Target, a MoaD/ThiS family protein from the TACK group: MKEIKVRIYPDLKNVMVIEVNTLSVKEVLETLKDVLKLQGQYVIVKNGKILGDEEYISNHDEITLVPVIEGG

Starting nanobody, numbered sequentially along the chain: QVQLVESGGGSVQAGGSLRLSCVASGDTFSLQMMGWFRQAPGKEREGVAALMVGNNIEYYADSVKGRFTVSLDNAKNTVYLQMNSLKPEDTALYYCAASDTVTYRWHRPEAYDYWGQGTQVTVSA

This is the structural model for those sequences.
């Protein structure tokens, strides 16, 4: 079973343990948007770095979802 | 260890309503999802509704959307299933389930660690 620890910016004190099917960043984002019913666009941040769609995370990683806000 | 006990089942005519309750006891602090399943005779157990503990995200099977509502009373460690506009096809044994992990597979029995023994709901035409 693959699971990760997830926070959603700006609520960094609330950590969720979430089962995922794969560890690719692209598919993890799709899964998390569905499970958490998120609207809009998000990026995965791990260890202070934004991860690209082609990257992978590891089982038991801790990540943060950060909304991409289109603003002026 | 978590124990789940369902109640509130019974017989009702089509169009009626029932409210199921599931009381959780034991080591409930680790629970992250709670849900309701049902199994009619000769069918597989299917997910009906679920909720994520703490943030009120709710999940529903298409067959019950708009008719059923899941809710949680944290003070009583109790999850409810309000069933309105009941149909004969809703007749089944209803189970409460709980998990220590949030899952994309909320409707699959394999995603849940703890189970109740079930409460019967019978809907007559």
């Amino acid at each position: 079973m693959k699971e990760i620890k997830v926070r959603i910016y700006p609520d960094l004190k609330n950590v969720m343990v979430i089962e995922v099917n794969t560890l690719s960043v692209k598919e993890v984002l799709e899964t998390l948007k569905d499970v958490l019913k998120l609207q809009g666009q998000y990026v995965i941040v791990k260890n202070g770095k934004i991860l690209g769609d082609e990257e992978y995370i590891s089982n038991h990683d801790e990540i943060t979802l950060v909304p991409v806000i289109e603003g002026g | 260890q978590v124990q789940l006990v369902e109640s509130g089942g019974g017989s009702v005519q089509a169009g009626g309503s029932l409210r199921l309750s599931c009381v959780a006891s034991g080591d409930t602090f680790s629970l992250q999802m709670m849900g309701w399943f049902r199994q009619a005779p000769g069918k597989e157990r299917e997910g009906v509704a679920a909720l994520m503990v703490g943030n009120n995200i709710e999940y529903y099977a298409d067959s019950v959307k708009g008719r059923f509502t899941v809710s949680l009373d944290n003070a009583k460690n109790t999850v409810y299933l309000q069933m309105n506009s009941l149909k004969p096809e809703d007749t089944a044994l209803y189970y409460c389930a709980a998990s220590d992990t949030v899952t994309y597979r909320w409707h699959r029995p394999e995603a849940y660690d703890y189970w109740g023994q079930g409460t019967q709901v019978t809907v007559s035409a």

All structures and binding outcomes here are computer predictions rather than measurements.

## Round 1: position 52

We mutate the binder's methionine 52 to arginine. Met52, in CDR2, rests against Leu36 in a target helix. The mutation is predicted to yield a much looser binder than the starting design, which remains the current lead. The variant cannot be placed reliably, probably because a leucine surface offers nothing to compensate a buried charge.

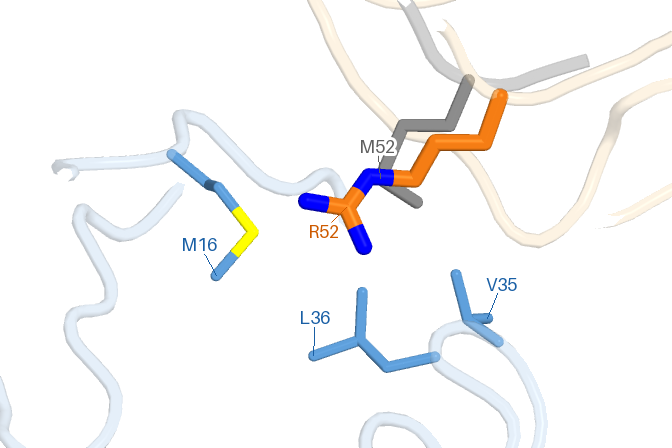
Methionine 52 to arginine, with the old side chain in gray, the new in orange, and target Met16, Val35 and Leu36 in blue. Here and below, any dashes link polar atoms that lie close in one sampled model; the text follows the consensus of the predictions, so the two can differ.

## Round 2: positions 57 and 103

We change isoleucine 57 to tryptophan and threonine 103 to asparagine. In CDR2, Ile57 lies against target Leu36 and Lys37; in CDR3, Thr103 hydrogen-bonds to target Glu19. Following these mutations, the target is expected to be bound far worse than by the current lead, and both are dropped. No dependable complex emerges. Tryptophan may be too bulky, or asparagine may misplace the hydrogen bond.

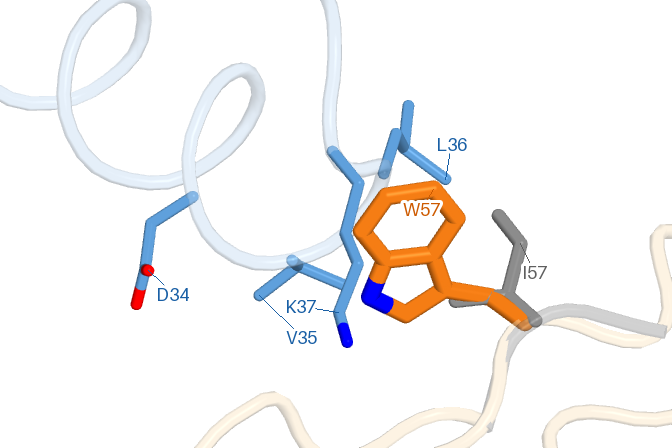
Isoleucine 57 to tryptophan, laid onto the earlier pose, beside target Asp34, Val35, Leu36 and Lys37.

## Round 3: position 58

We mutate glutamate 58 to tyrosine in CDR2, where Glu58 makes a backbone hydrogen bond to target Lys37. In our computational screen, this is predicted to weaken binding, so glutamate stays. The variant's placement is uncertain. Tyrosine could make the same backbone bond, so the contacts do not explain the loss.

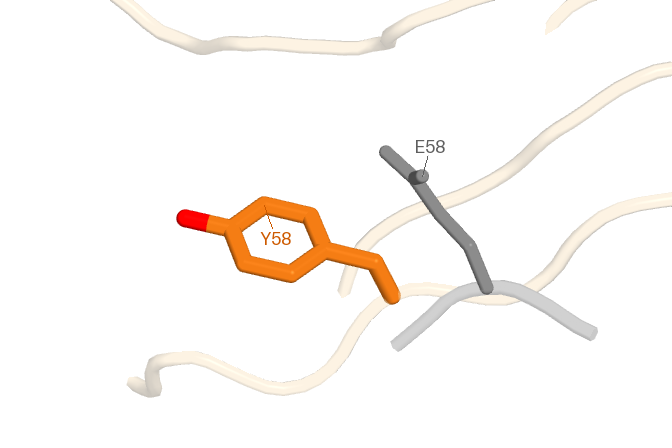
Glutamate 58 to tyrosine, with no target residue close enough to be drawn.

## Round 4: positions 59 and 101

We change tyrosine 59 to isoleucine and threonine 101 to asparagine. Tyr59, in CDR2, hydrogen-bonds to the backbone of target Val35 and leans on Lys37. Thr101, in CDR3, covers the target strand from Val17 to Glu19. The modelled interaction suffers badly, and neither mutation is kept. There is no trustworthy pose to inspect. Isoleucine lacks tyrosine's hydroxyl and asparagine offers less nonpolar surface than threonine, so either could be responsible.

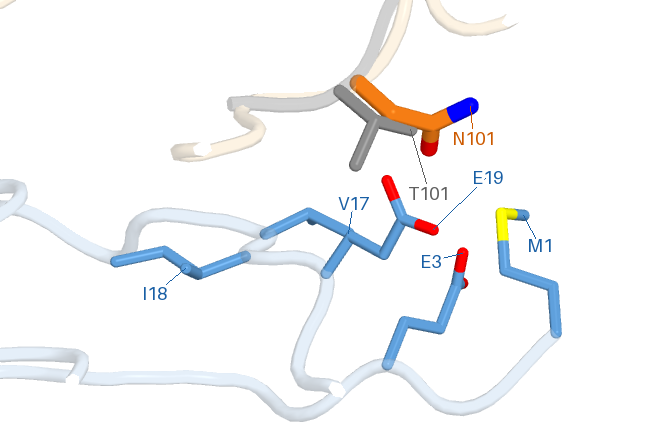
Threonine 101 to asparagine, laid onto the earlier pose, near target Met1, Glu3, Val17, Ile18 and Glu19.

## Round 5: positions 101 and 104

We mutate threonine 101 to methionine and tyrosine 104 to arginine, both in CDR3. Thr101 touches target Val17, Ile18 and Glu19, while Tyr104 touches Glu19, Val20, Asn21 and Thr31. With these mutations, the binder is predicted to bind the target better, and it becomes the current lead.

Met101 keeps the strand contacts and also reaches target Met1 and Glu3. Arg104 lies along the target helix at Thr31, Asp34 and Val35, forming a salt bridge with Asp34. The binder's Thr103 also settles against Glu19. A more hydrophobic cover for the strand or the new grip on the helix could account for the gain.

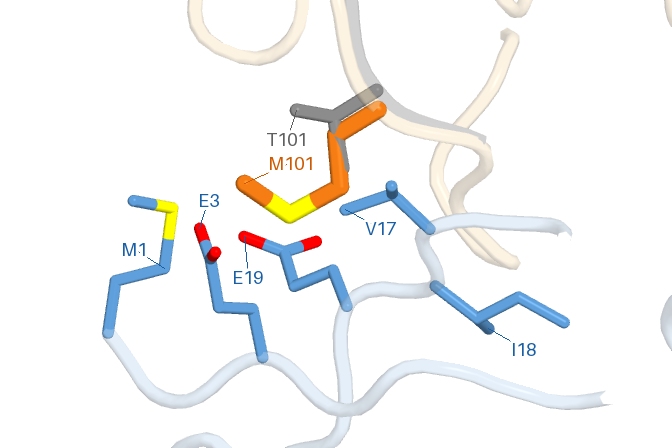
Threonine 101 to methionine, with target Met1, Glu3, Val17, Ile18 and Glu19.

## Round 6: positions 59 and 104

We change tyrosine 59 to leucine and arginine 104 to asparagine. Tyr59 engages the target's Val35 backbone and Lys37, and Arg104 contacts Thr31, Asp34 and Val35. Should both mutations be made, recognition of the target is expected to deteriorate sharply, so we keep the current lead. The binder finds no convincing position. Leucine cannot supply tyrosine's hydrogen bond, and short, polar asparagine may cover the helix poorly.

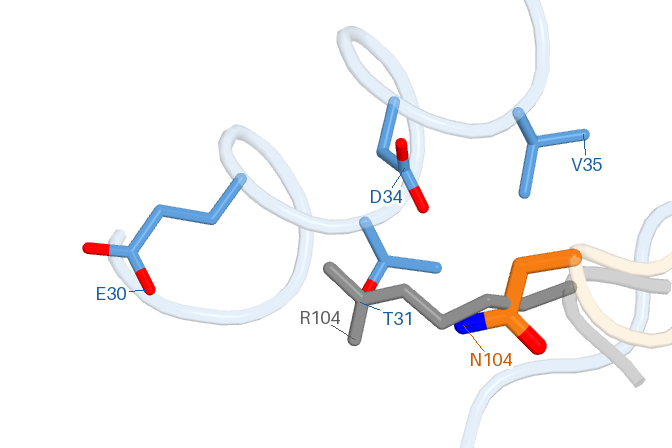
Arginine 104 to asparagine, near target Glu30, Thr31, Asp34 and Val35.

## Round 7: position 103

We mutate threonine 103 to isoleucine. Thr103 both touches and hydrogen-bonds to target Glu19. Applied to the current lead, this yields a far looser predicted binder, and threonine stays. The complex is too uncertain to read. Isoleucine keeps the branched shape but trades the hydroxyl for a larger nonpolar group, which suggests that Glu19 needs a small polar partner here.

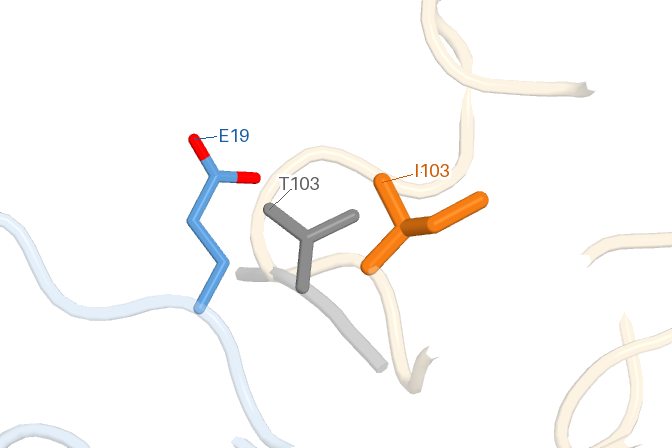
Threonine 103 to isoleucine, beside target Glu19.

## Round 8: positions 102 and 103

We change valine 102 to isoleucine and threonine 103 to serine. Val102 pairs its backbone with those of target Val17 and Glu19 and rests on Ile18, while Thr103 hydrogen-bonds to Glu19. Following these mutations, the target is predicted to be bound better than by the current lead, and both are carried forward.

Ile102 preserves the backbone pairing and the Ile18 contact, and extends to target Met16. Ser103 retains the bond to Glu19, and the binder's Arg104 gains one to Thr31. Isoleucine may fill the hydrophobic surface more fully while serine keeps the useful hydroxyl, though their contributions cannot be separated.

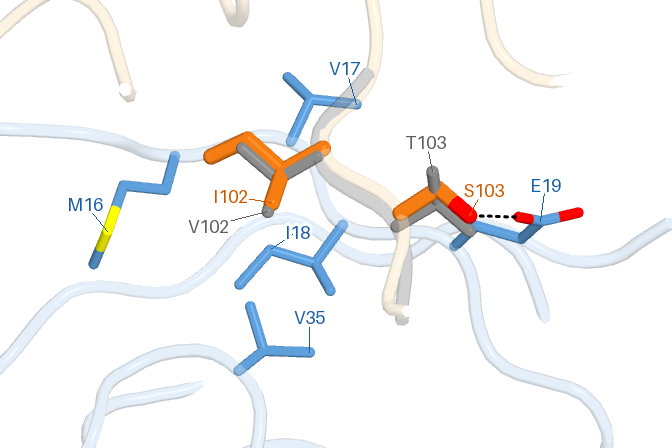
Valine 102 to isoleucine and threonine 103 to serine, with target Met16, Val17, Ile18, Glu19 and Val35.

## Round 9: positions 57 and 104

We mutate isoleucine 57 to proline and arginine 104 to leucine. Ile57 sits against target Leu36 and Lys37, and Arg104 bonds to Thr31 and Asp34. The screen predicts much weaker binding, and the pair is discarded. No reliable pose is found. Proline may distort CDR2 beside its hydrogen bonds to the target, or leucine may fit the helix poorly.

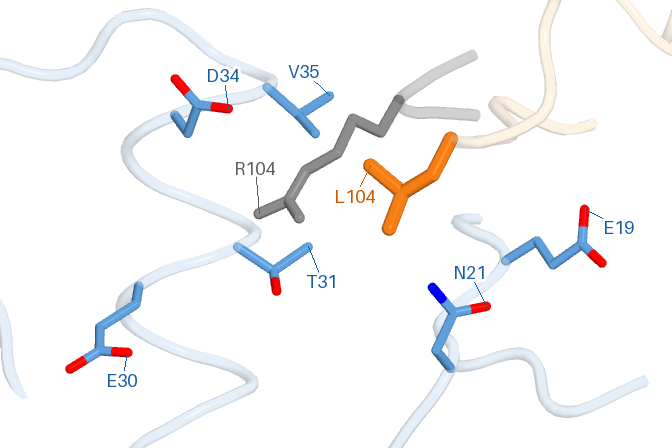
Arginine 104 to leucine, near target Glu19, Thr31, Asp34 and Val35.

## Round 10: position 57

We change isoleucine 57 to threonine, again at the contact with target Leu36 and Lys37. The predicted interaction suffers greatly, so isoleucine is retained. Thr57 still touches Lys37 but loses Leu36. With only one mutation in play, this points to the hydrophobic contact with Leu36 as important, and threonine is probably too short and polar to make it.

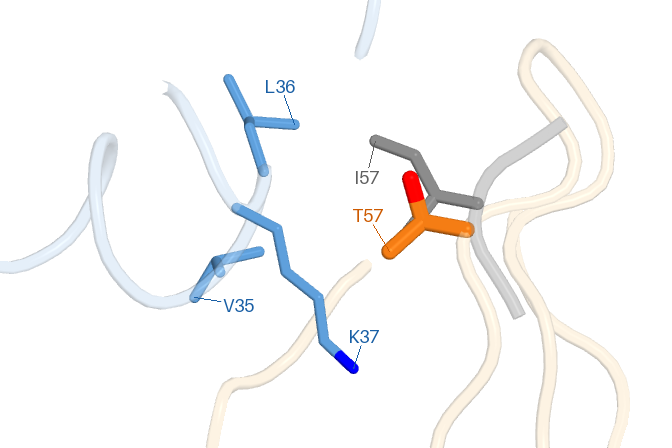
Isoleucine 57 to threonine, with target Val35, Leu36 and Lys37.

## Round 11: position 54

We mutate glycine 54 to valine in CDR2, where Gly54 makes a backbone hydrogen bond to Asn14 in a target loop. The variant is expected to bind about equally well, and the current lead stands. Val54 touches target Asn14 and Met16, but the hydrogen bond is gone, so gain and loss may roughly cancel.

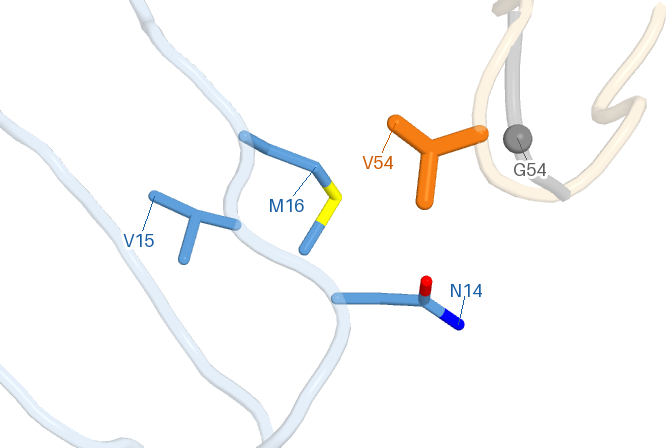
Glycine 54 to valine, beside target Asn14, Val15 and Met16.

## Round 12: positions 101 and 102

We change methionine 101 and isoleucine 102 both to glutamate. Met101 touches target Met1, Glu3 and Val17 through Glu19, while Ile102 contacts Met16 and Ile18 and pairs with the strand backbone. Should this be done, predicted recognition deteriorates severely, and neither mutation is kept.

The binder adopts a different pose, in which neither glutamate holds a stable contact. Two negative charges are probably ill suited to a hydrophobic strand flanked by the target's own Glu3 and Glu19.

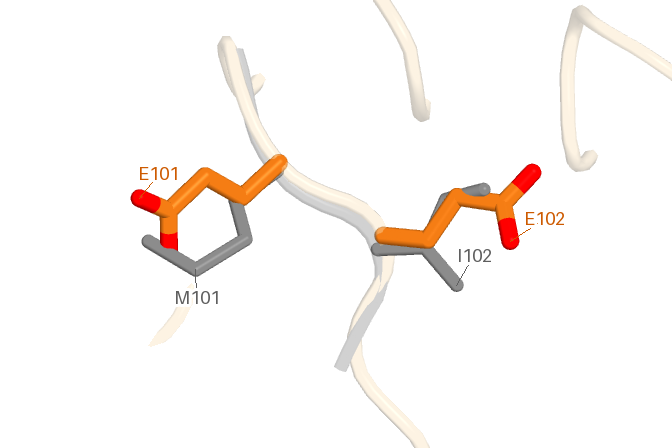
Methionine 101 and isoleucine 102 to glutamate, with the old binder laid onto the new pose and no target residue close enough to be drawn.

## Round 13: position 101

We mutate methionine 101 to valine. Met101 spans target Val17, Ile18 and Glu19 and reaches Met1. This yields a tighter binder in the model, which becomes the current lead.

Val101 keeps only the three strand contacts, so the longer reach appears dispensable. Valine is nonpolar, less flexible than methionine and favors an extended backbone, which may help the neighboring Ile102 pair with the target strand.

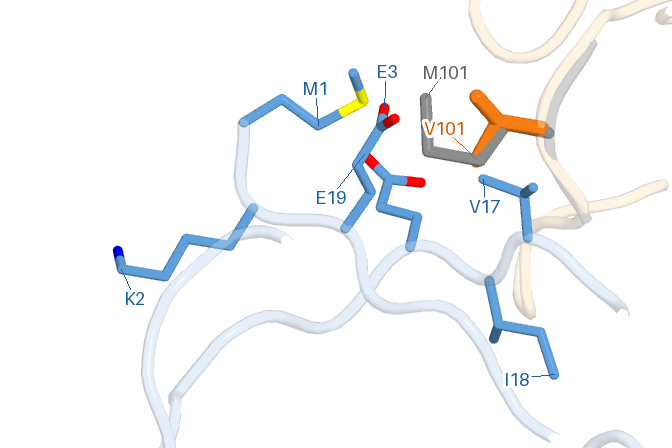
Methionine 101 to valine, with target Met1, Glu3, Val17, Ile18 and Glu19.

## Round 14: positions 101 and 104

We change valine 101 to proline and arginine 104 to threonine. Val101 covers target Val17 through Glu19, and Arg104 engages Thr31, Asp34 and Val35. Following these mutations, the target is expected to be bound far worse, and we drop both. The docking is again uncertain. Proline could bend CDR3 just ahead of its paired segment, or threonine could sit badly against the helix.

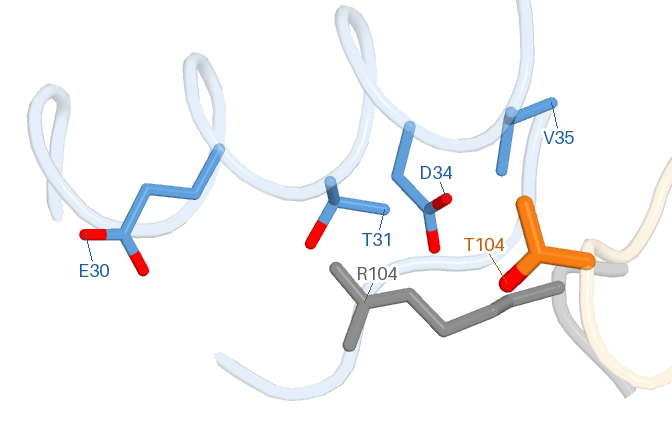
Arginine 104 to threonine, laid onto the earlier pose, near target Glu30, Thr31, Asp34 and Val35.

## Round 15: position 52

We mutate methionine 52 to leucine. In the current lead, Met52 rests on target Val35 and Leu36. Our screen predicts stronger binding, so leucine is carried forward. Leu52 only grazes those two residues, and the contacts do not explain the gain. Unlike arginine, leucine keeps the site nonpolar, and its compact shape may let the surrounding residues seat better.

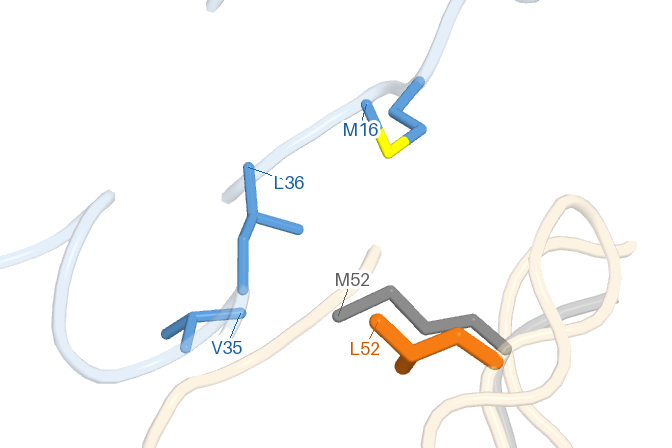
Methionine 52 to leucine, with target Met16, Val35 and Leu36.

## Round 16: positions 31 and 54

We change leucine 31 to isoleucine and glycine 54 to valine. The binder's Leu31, in CDR1, has no lasting target contact, and Gly54 now just brushes target Asn14. The modelled interaction is essentially unaffected, and neither mutation is adopted. Ile31 stays out of contact, while Val54 again touches Asn14 and Met16. This edge of the interface seems to offer little reward for added packing.

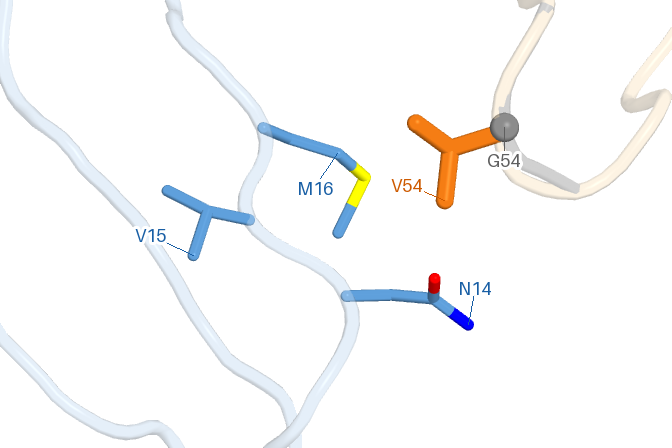
Glycine 54 to valine, near target Asn14, Val15 and Met16.

## Round 17: positions 33 and 104

We mutate methionine 33 to alanine and arginine 104 to proline. Met33, in CDR1, makes no persistent target contact, while Arg104 lies on target Thr31, Asp34 and Val35 and salt-bridges to Asp34. With both mutations, the binder is predicted to bind better, and it becomes the current lead.

Ala33 remains out of contact. Pro104 nestles against target Glu19, Thr31 and Val35, between strand and helix, so the salt bridge is not essential. The ring may stiffen CDR3 in a favorable shape, or the smaller Ala33 may give the loops room to settle; neither is tested alone.

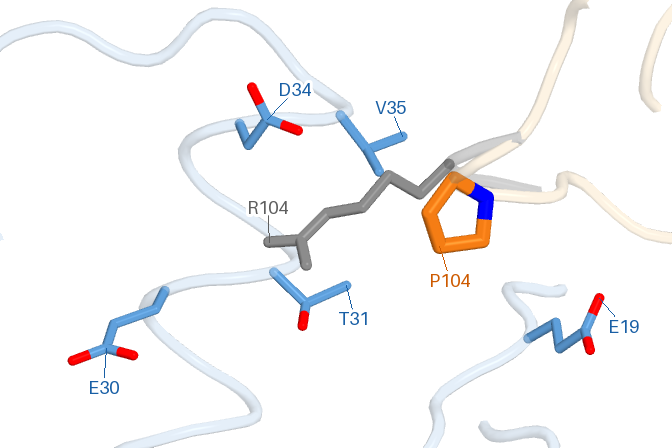
Arginine 104 to proline, with target Glu19, Thr31, Asp34 and Val35.

## What the target wants

The round 17 design is the best overall, with a confidently modelled interface and far better predicted binding than the start. It carries Ala33, Leu52, Val101, Ile102, Ser103 and Pro104.

Final sequence: QVQLVESGGGSVQAGGSLRLSCVASGDTFSLQAMGWFRQAPGKEREGVAALLVGNNIEYYADSVKGRFTVSLDNAKNTVYLQMNSLKPEDTALYYCAASDVISPRWHRPEAYDYWGQGTQVTVSA

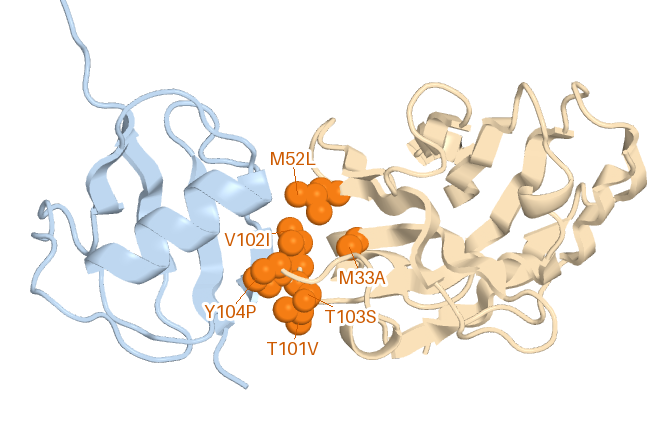
The final complex, with the target in pale blue, the binder in pale orange, and side chains that differ from the start as orange spheres.

The predictions favor a CDR3 that pairs backbone to backbone with the target strand at Val17 and Glu19. Branched hydrophobic residues suit this stretch, with valine at binder position 101 and isoleucine at 102, followed by a small hydroxyl side chain at 103 for target Glu19. Position 104 does well against target Thr31 and Val35 as either arginine or proline, with proline plus Ala33 preferred. The binder's Gln32, never mutated, also touches target Met16 and hydrogen-bonds to the Val17 backbone.

In CDR2, the predictions favor leucine at 52, isoleucine at 57 against target Leu36, and keeping Glu58 and Tyr59, which hydrogen-bond to target Lys37 and Val35, respectively. Position 54 accepts glycine or valine.

The clearest things to avoid are arginine at 52, a small polar residue at 57, an aromatic replacement like tyrosine at 58, a hydrophobe like isoleucine at 103, and acidic residues at 101 and 102 together. Proline at 57 or 101 and loss of Tyr59 also look unfavorable, although each is seen only alongside a second mutation.